Editing a nanobody against a DUF3305 domain-containing protein

A glutamate sits beside an aspartate in a loop of the target, a DUF3305 domain-containing protein from Gammaproteobacteria, making an acidic spot just ahead of a helix. The binder was a 117-residue nanobody (VHH).

Target sequence: MQQLDEHKLLQKDESIWPIAFRLVSEEKQVGRWTTLSWTIEDVVLYDQDRVHEIDESKGSYERLLTLYRDERTDYRFNLSSQDPHLFIVCEEENEQLSPLLITAAQSVASSYMDGDYQVLHIKTPLPVQAWMEAFIGRHGELIEFKRKRCKDKKGRSSGN

Starting nanobody: QVQLQESGGGLVQPGGSLRLSCAASGSSFRLYRVGWYRQAPGKQREPVAISATPTYLTYAEPVKGRFTISRDNAQNKVYLQMNSLKPEDTAVYYCWLVDPYTPEESWGQGTQVTVSS

All structures and outcomes came from computation, and none was measured by experiment. Each design was made by editing the incumbent, meaning the best design so far. Residues were numbered sequentially along each chain, without an antibody numbering scheme.

Design 1 combined Y32L in CDR1, Y56A in CDR2 and P100G in CDR3, one edit in each binding loop. Against the target, it was predicted to perform worse than the starting nanobody. Neither could be placed reliably on the target, so no contacts explained the difference. The start remained the incumbent.

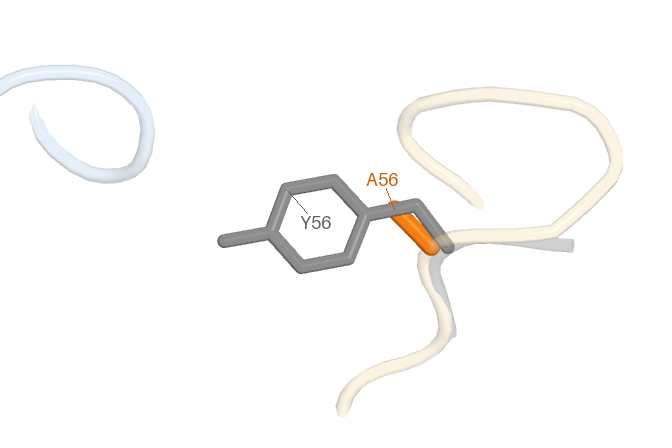
Y56A, with the old binder overlaid on the new pose and no target residue near enough to draw; close-ups show old side chains in gray, new ones in orange and target residues in blue. Each close-up shows one of several predicted models, with close polar atoms joined by dashes; a bond that most other predictions lack is treated as absent in the text.

Design 2 carried R33M in CDR1 and Y56Q in CDR2. With these in place, predicted binding was weaker than for the incumbent. The binder gave up a positive charge and an aromatic ring, but its position was still uncertain and the loss could not be traced to a contact.

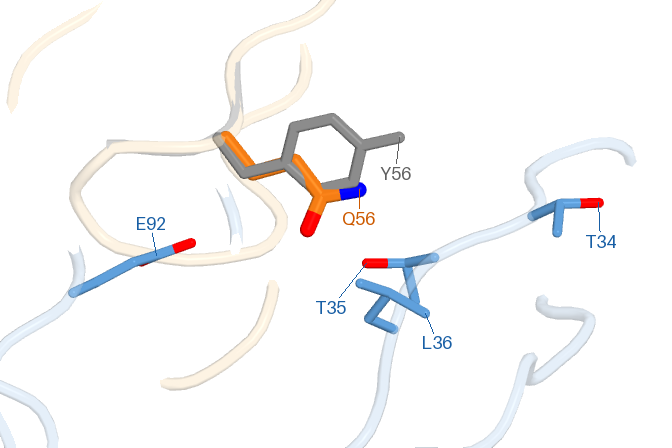
Y56Q near target T34, T35, L36 and E92, with the old binder overlaid on the new pose.

Design 3, P100R in CDR3, was in summary a predicted improvement. The nanobody now had a defined pose, in which its R100 formed a salt bridge with target E71 and lay against target L101 and V108. Arginine probably suited this spot because its charged tip could pair with the acid while its long stem met the hydrophobic side chains. This design became the incumbent.

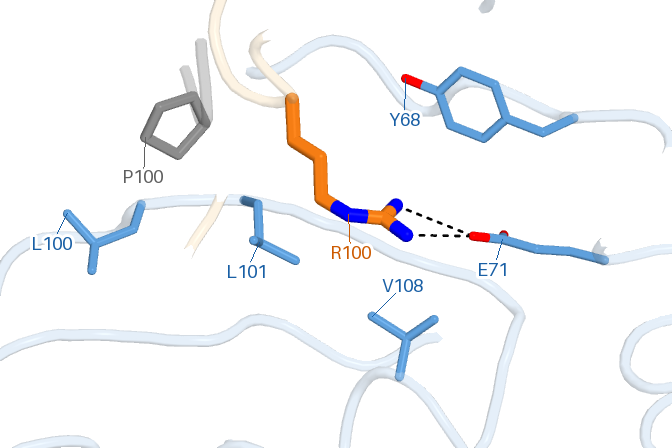
P100R with target Y68, E71, L100, L101 and V108.

Design 4 added Y32S in CDR1 with V98H and Y101I in CDR3. Taken as a whole, it was expected to bind more tightly than the incumbent. Binder H98 rested against target Y68, which valine had only grazed, and binder position 101 moved from target R63 to target L100, a natural partner for isoleucine. Binder position 32 had no stable contact before or after.

The pose shifted, costing the hydrogen bonds from binder R30 and T53 to target S111 and the contact of binder P103 with target L64. Better CDR3 packing may have outweighed those losses, though no edit was isolated. All three were carried forward.

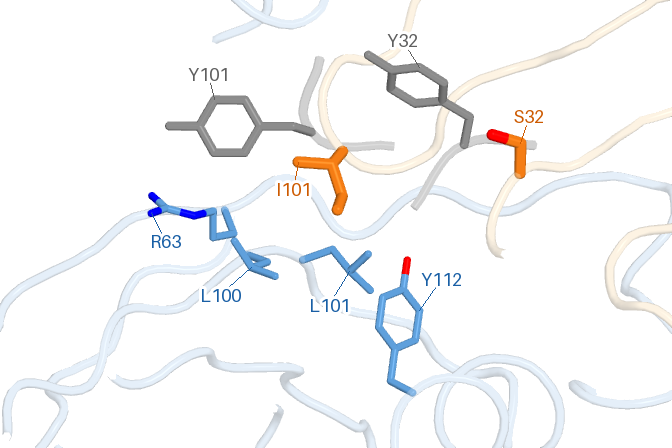
Y101I and Y32S with target R63, L100, L101 and Y112.

Design 5 made I50M and Y56R in CDR2. Introduced into this binder, the pair was a large setback for predicted binding. Binder I50 had leaned on target D70, while binder Y56 had hydrogen-bonded to the backbone of target E71 and D74 and packed against both and S107. The variant had no dependable pose. Even beside acidic residues, arginine may have been a poor substitute for the tyrosine's ring and hydroxyl, although the methionine could also have been responsible.

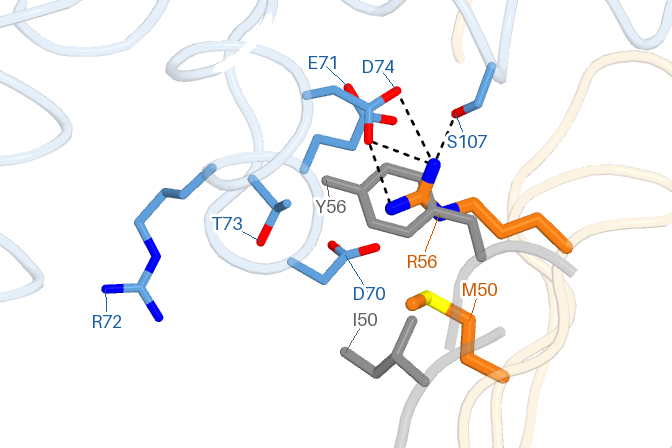
Y56R and I50M with target D70, E71, R72, T73, D74 and S107.

Design 6 made A52I in CDR2, which lowered the binder's predicted affinity. The alanine had sat against target E71, whereas isoleucine met target D70 in a shifted pose. Binder P103 gained target L64, but binder I50 lost D70 and binder Y56 lost its hold on E71. The branched side chain seemed to crowd its neighbours off the acidic loop.

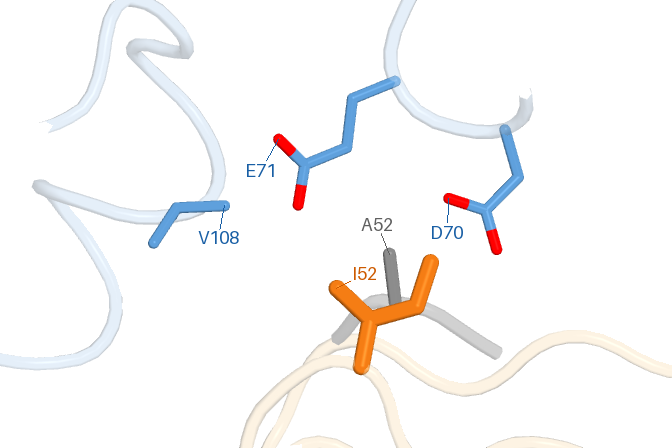
A52I with target D70, E71 and V108.

Design 7 paired I50L in CDR2 with I101L in CDR3. Against the target, it was predicted to perform far worse than the incumbent. Binder L50 still met target D70, but binder L101 only brushed target L64 and L100. As the pose moved, binder A52 left target E71, and binder Y56 traded its backbone hydrogen bonds for contact with target V108. Leucine and isoleucine differ only in branching, which suggested that shape mattered at one or both positions.

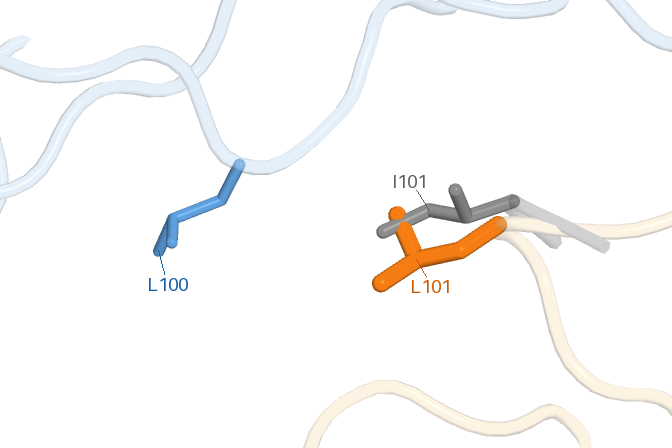
I101L beside target L100, with the old binder overlaid on the new pose.

Design 8 carried R100F in CDR3. With this edit in place, modelled binding was far weaker than for the incumbent. The arginine had bridged to target E71 and touched target L101 and V108, and without it no reliable pose emerged. Phenylalanine offered hydrophobic surface but no charge, so the salt bridge was probably central to this position.

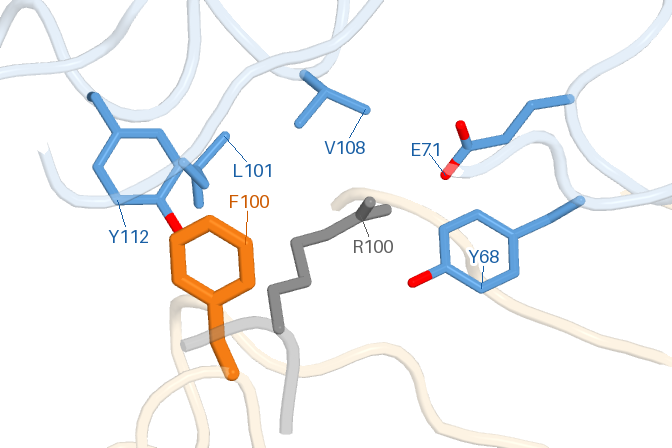
R100F overlaid on the earlier design's pose, with target Y68, E71, L101, V108 and Y112.

Design 9, R33V in CDR1, amounted to a large predicted setback. Binder R33 had lain against target Y68 and formed salt bridges with target D70 and E71. Short, uncharged valine could supply neither the reach nor the charge, and the variant could not be placed with confidence. This arginine looked like another anchor on the acidic loop.

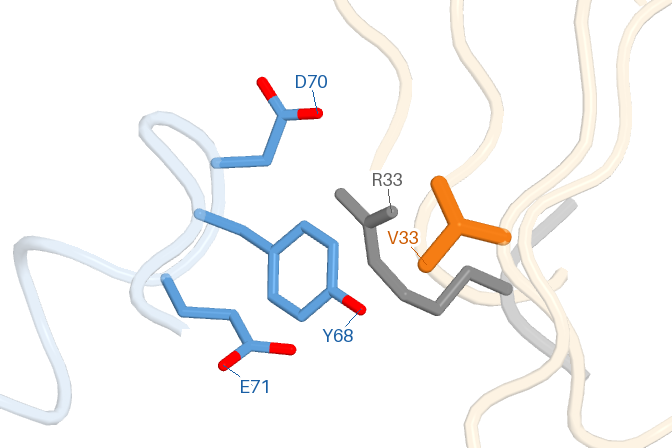
R33V with target Y68, D70 and E71.

Design 10 was T58Q in CDR2. Taken alone, this edit was expected to make binding far looser than for the incumbent. Glutamine kept the threonine's contact with target D70 and added a hydrogen bond to its backbone. In a shifted pose, binder T53 and T55 also bonded to target S111, and binder P103 reached target L64. However, binder A52 and Y56 both came away from target E71. That loss may have outweighed the gains, but the contacts did not fully explain so large a drop. Design 4 remained the incumbent.

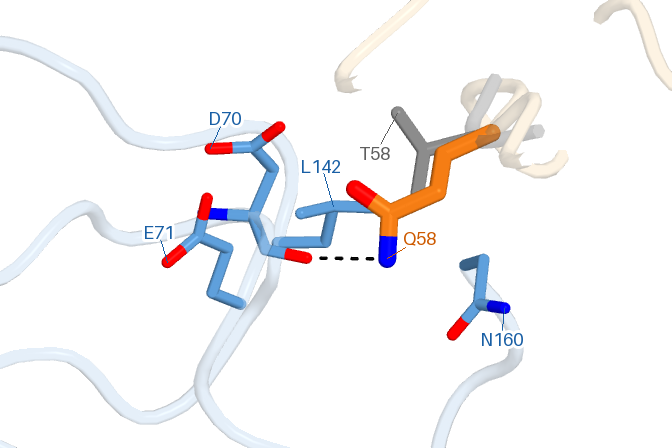
T58Q with target D70, E71, L142 and N160.

Design 11 made I101V and P103L in CDR3. Introduced together, they were a large improvement for predicted binding. The smaller valine kept the contact with target L100. Binder L103 settled against target L64, whereas proline had only skimmed target E6. In CDR1, binder R30 gained hydrogen bonds with target S111 and Y112, along with packing against Y112. The leucine pairing plausibly helped seat the nanobody, though the two edits were not separated. Both passed into the new incumbent.

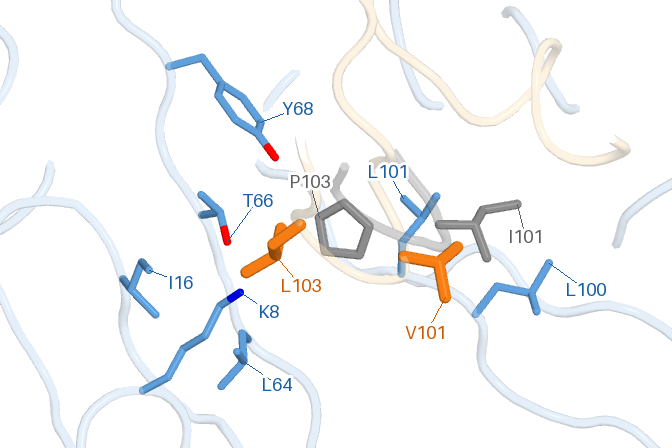
P103L and I101V with target L64, T66, Y68, L100 and L101 among the residues drawn.

Design 12 made T53I and Y56A in CDR2, and their effect was to lower predicted affinity. Binder I53 kept target V108 and S111 and added S107, but binder A56 made no lasting contact. The pose shifted: binder H98 gained a hydrogen bond to target Y68 and binder L103 reached target T66, while binder I50, A52 and T58 lost contacts with target D70 or E71. Removing the tyrosine was the likelier cause of this loosening across CDR2.

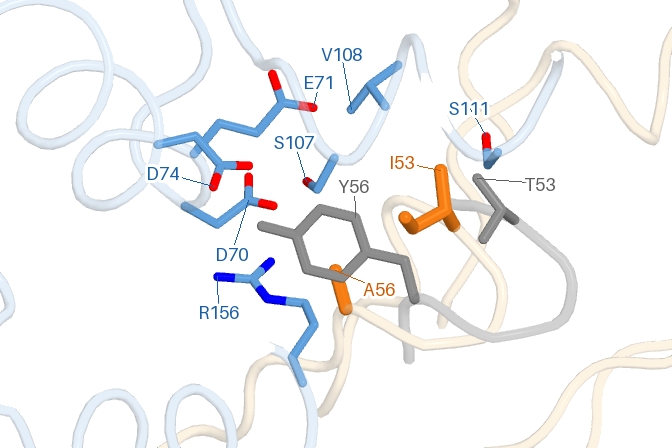
Y56A and T53I with target D70, E71, D74, S107, V108, S111 and R156.

Design 13 combined S32V, T58E and V101L, one in each CDR. Against the target, it was computed to perform far worse than the incumbent. Binder V32 lacked the serine's faint touch on target Y112, and binder L101 still met target L100. Binder E58 stayed against target D70 but lost the threonine's hydrogen bond to its backbone, and the two acids may have repelled each other. Binder R30, L31 and A52 also lost packing against target Y112, Y117 and E71, respectively.

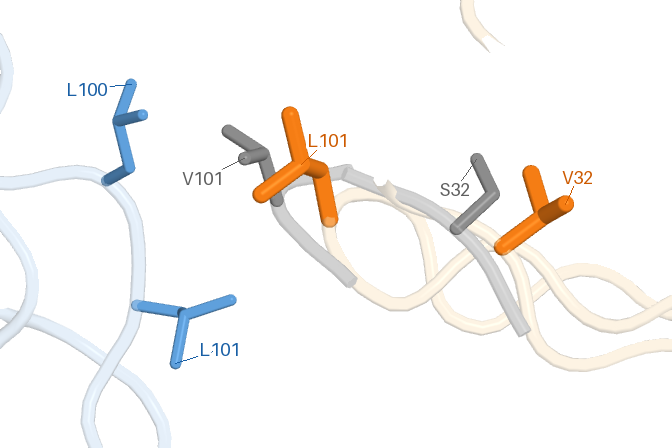
V101L and S32V with target L100 and L101.

Design 14 carried S32Y in CDR1 and H98R in CDR3. With both in place, predicted binding was weaker than for the incumbent. Arginine lay against target Y68 as histidine had, and binder Y32 found no steady partner. Binder L31 lost target Y117, perhaps disturbed by the larger ring next to it, but the contacts explained little more.

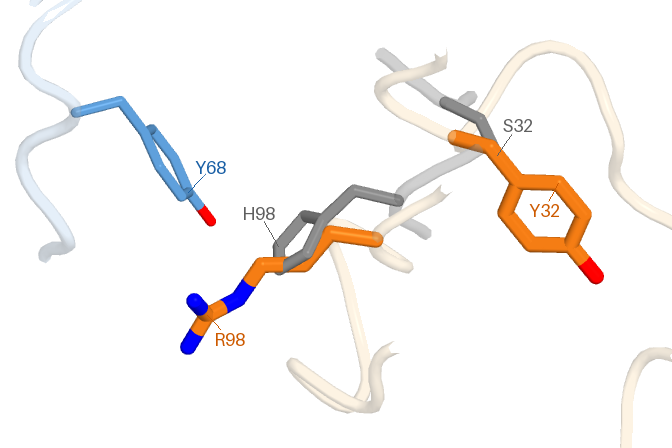
H98R and S32Y with target Y68.

Design 15, R33W in CDR1 with R100L and L103M in CDR3, was in sum a large predicted setback. The binder's two arginines had supplied its salt bridges to the target's D70 and E71 loop, and its L103 had met target L64. No trustworthy pose remained. Losing the charges was the probable cause, since replacing either arginine alone had also unsettled the complex.

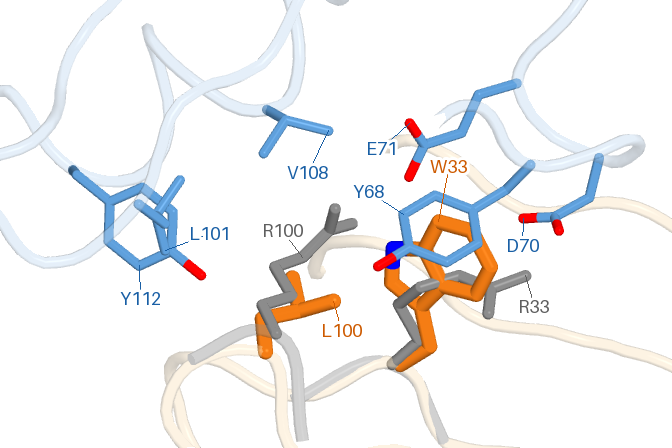
R100L and R33W overlaid on the earlier design's pose, with target Y68, D70, E71, L101, V108 and Y112.

Design 16 joined S32T and R33H in CDR1 to L103T in CDR3. Taken as a whole, it was expected to bind far less tightly than the incumbent. Its placement on the target was unresolved. Histidine, shorter than arginine and mostly neutral, was unlikely to bridge target D70 and E71, and threonine offered target L64 less hydrophobic surface than leucine. The share of each edit was unknown.

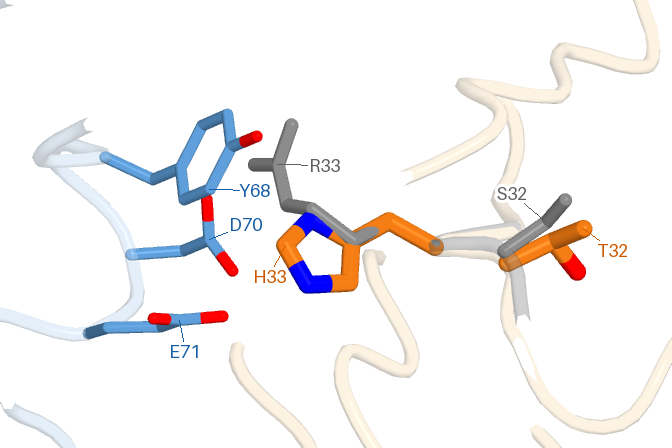
R33H and S32T overlaid on the earlier design's pose, with target Y68, D70 and E71.

Design 17 made T58K in CDR2 and R100L in CDR3. Introduced into this binder, they were a large setback for predicted binding. Binder T58 had held target D70 and binder R100 had paired with target E71, and the variant had no convincing pose. A lysine placed near the same acidic loop apparently could not make up for the missing arginine.

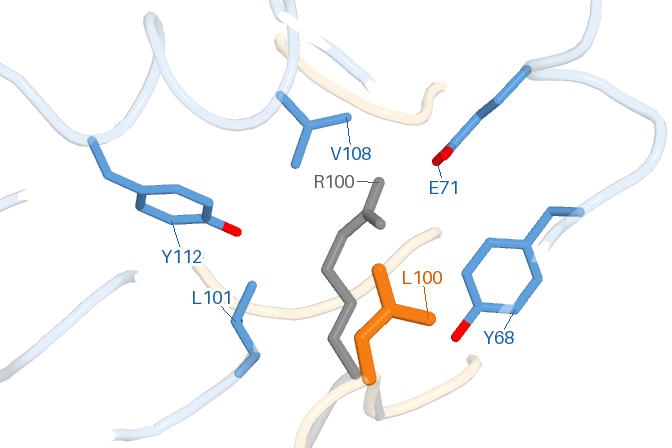
R100L overlaid on the earlier design's pose, with target Y68, E71, L101, V108 and Y112.

Design 11 was the best overall, carrying Y32S, V98H, P100R, Y101V and P103L relative to the start. It was predicted to bind far better than the starting nanobody, with a confidently modelled interface.

Final nanobody: QVQLQESGGGLVQPGGSLRLSCAASGSSFRLSRVGWYRQAPGKQREPVAISATPTYLTYAEPVKGRFTISRDNAQNKVYLQMNSLKPEDTAVYYCWLHDRVTLEESWGQGTQVTVSS

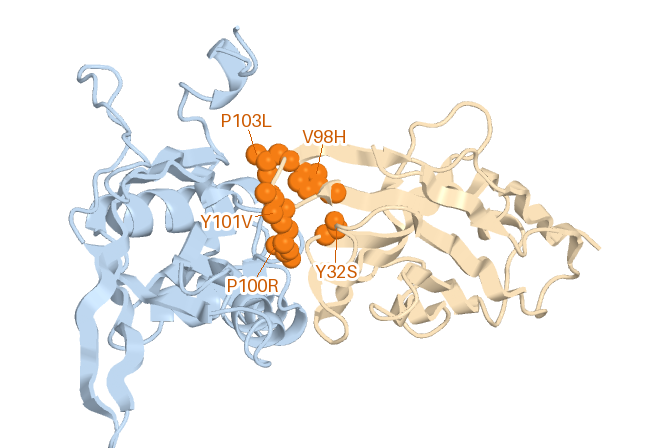
The whole final complex, with the target in pale blue, the binder in pale orange and the side chains that differ from the start as orange spheres.

The predictions favored arginines at binder positions 33 and 100, the first bridging target D70 and E71 and the second bridging E71. Around the same loop they favored a closely fitted CDR2: I50 and T58 against target D70, a small A52 against target E71, and Y56 bonded to the backbone of target E71 and D74. In CDR3, the preferred combination put H98 against target Y68, a compact V101 against target L100 and a hydrophobic L103 against target L64.

Binder T53 covered target V108 and S111. Binder R30 formed salt bridges with target D114 and D116, and binder L31 lay against target L100, Y112 and Y117, although these two binder positions were never edited.

The predictions argued against uncharged replacements for R33 or R100 and against larger side chains at binder positions 52 and 58. On evidence from combined edits only, they also disfavored replacing Y56 or putting leucine at binder position 101. Above all, they favored keeping the binder seated on target D70 and E71, since contacts gained elsewhere never made up for loosening that loop.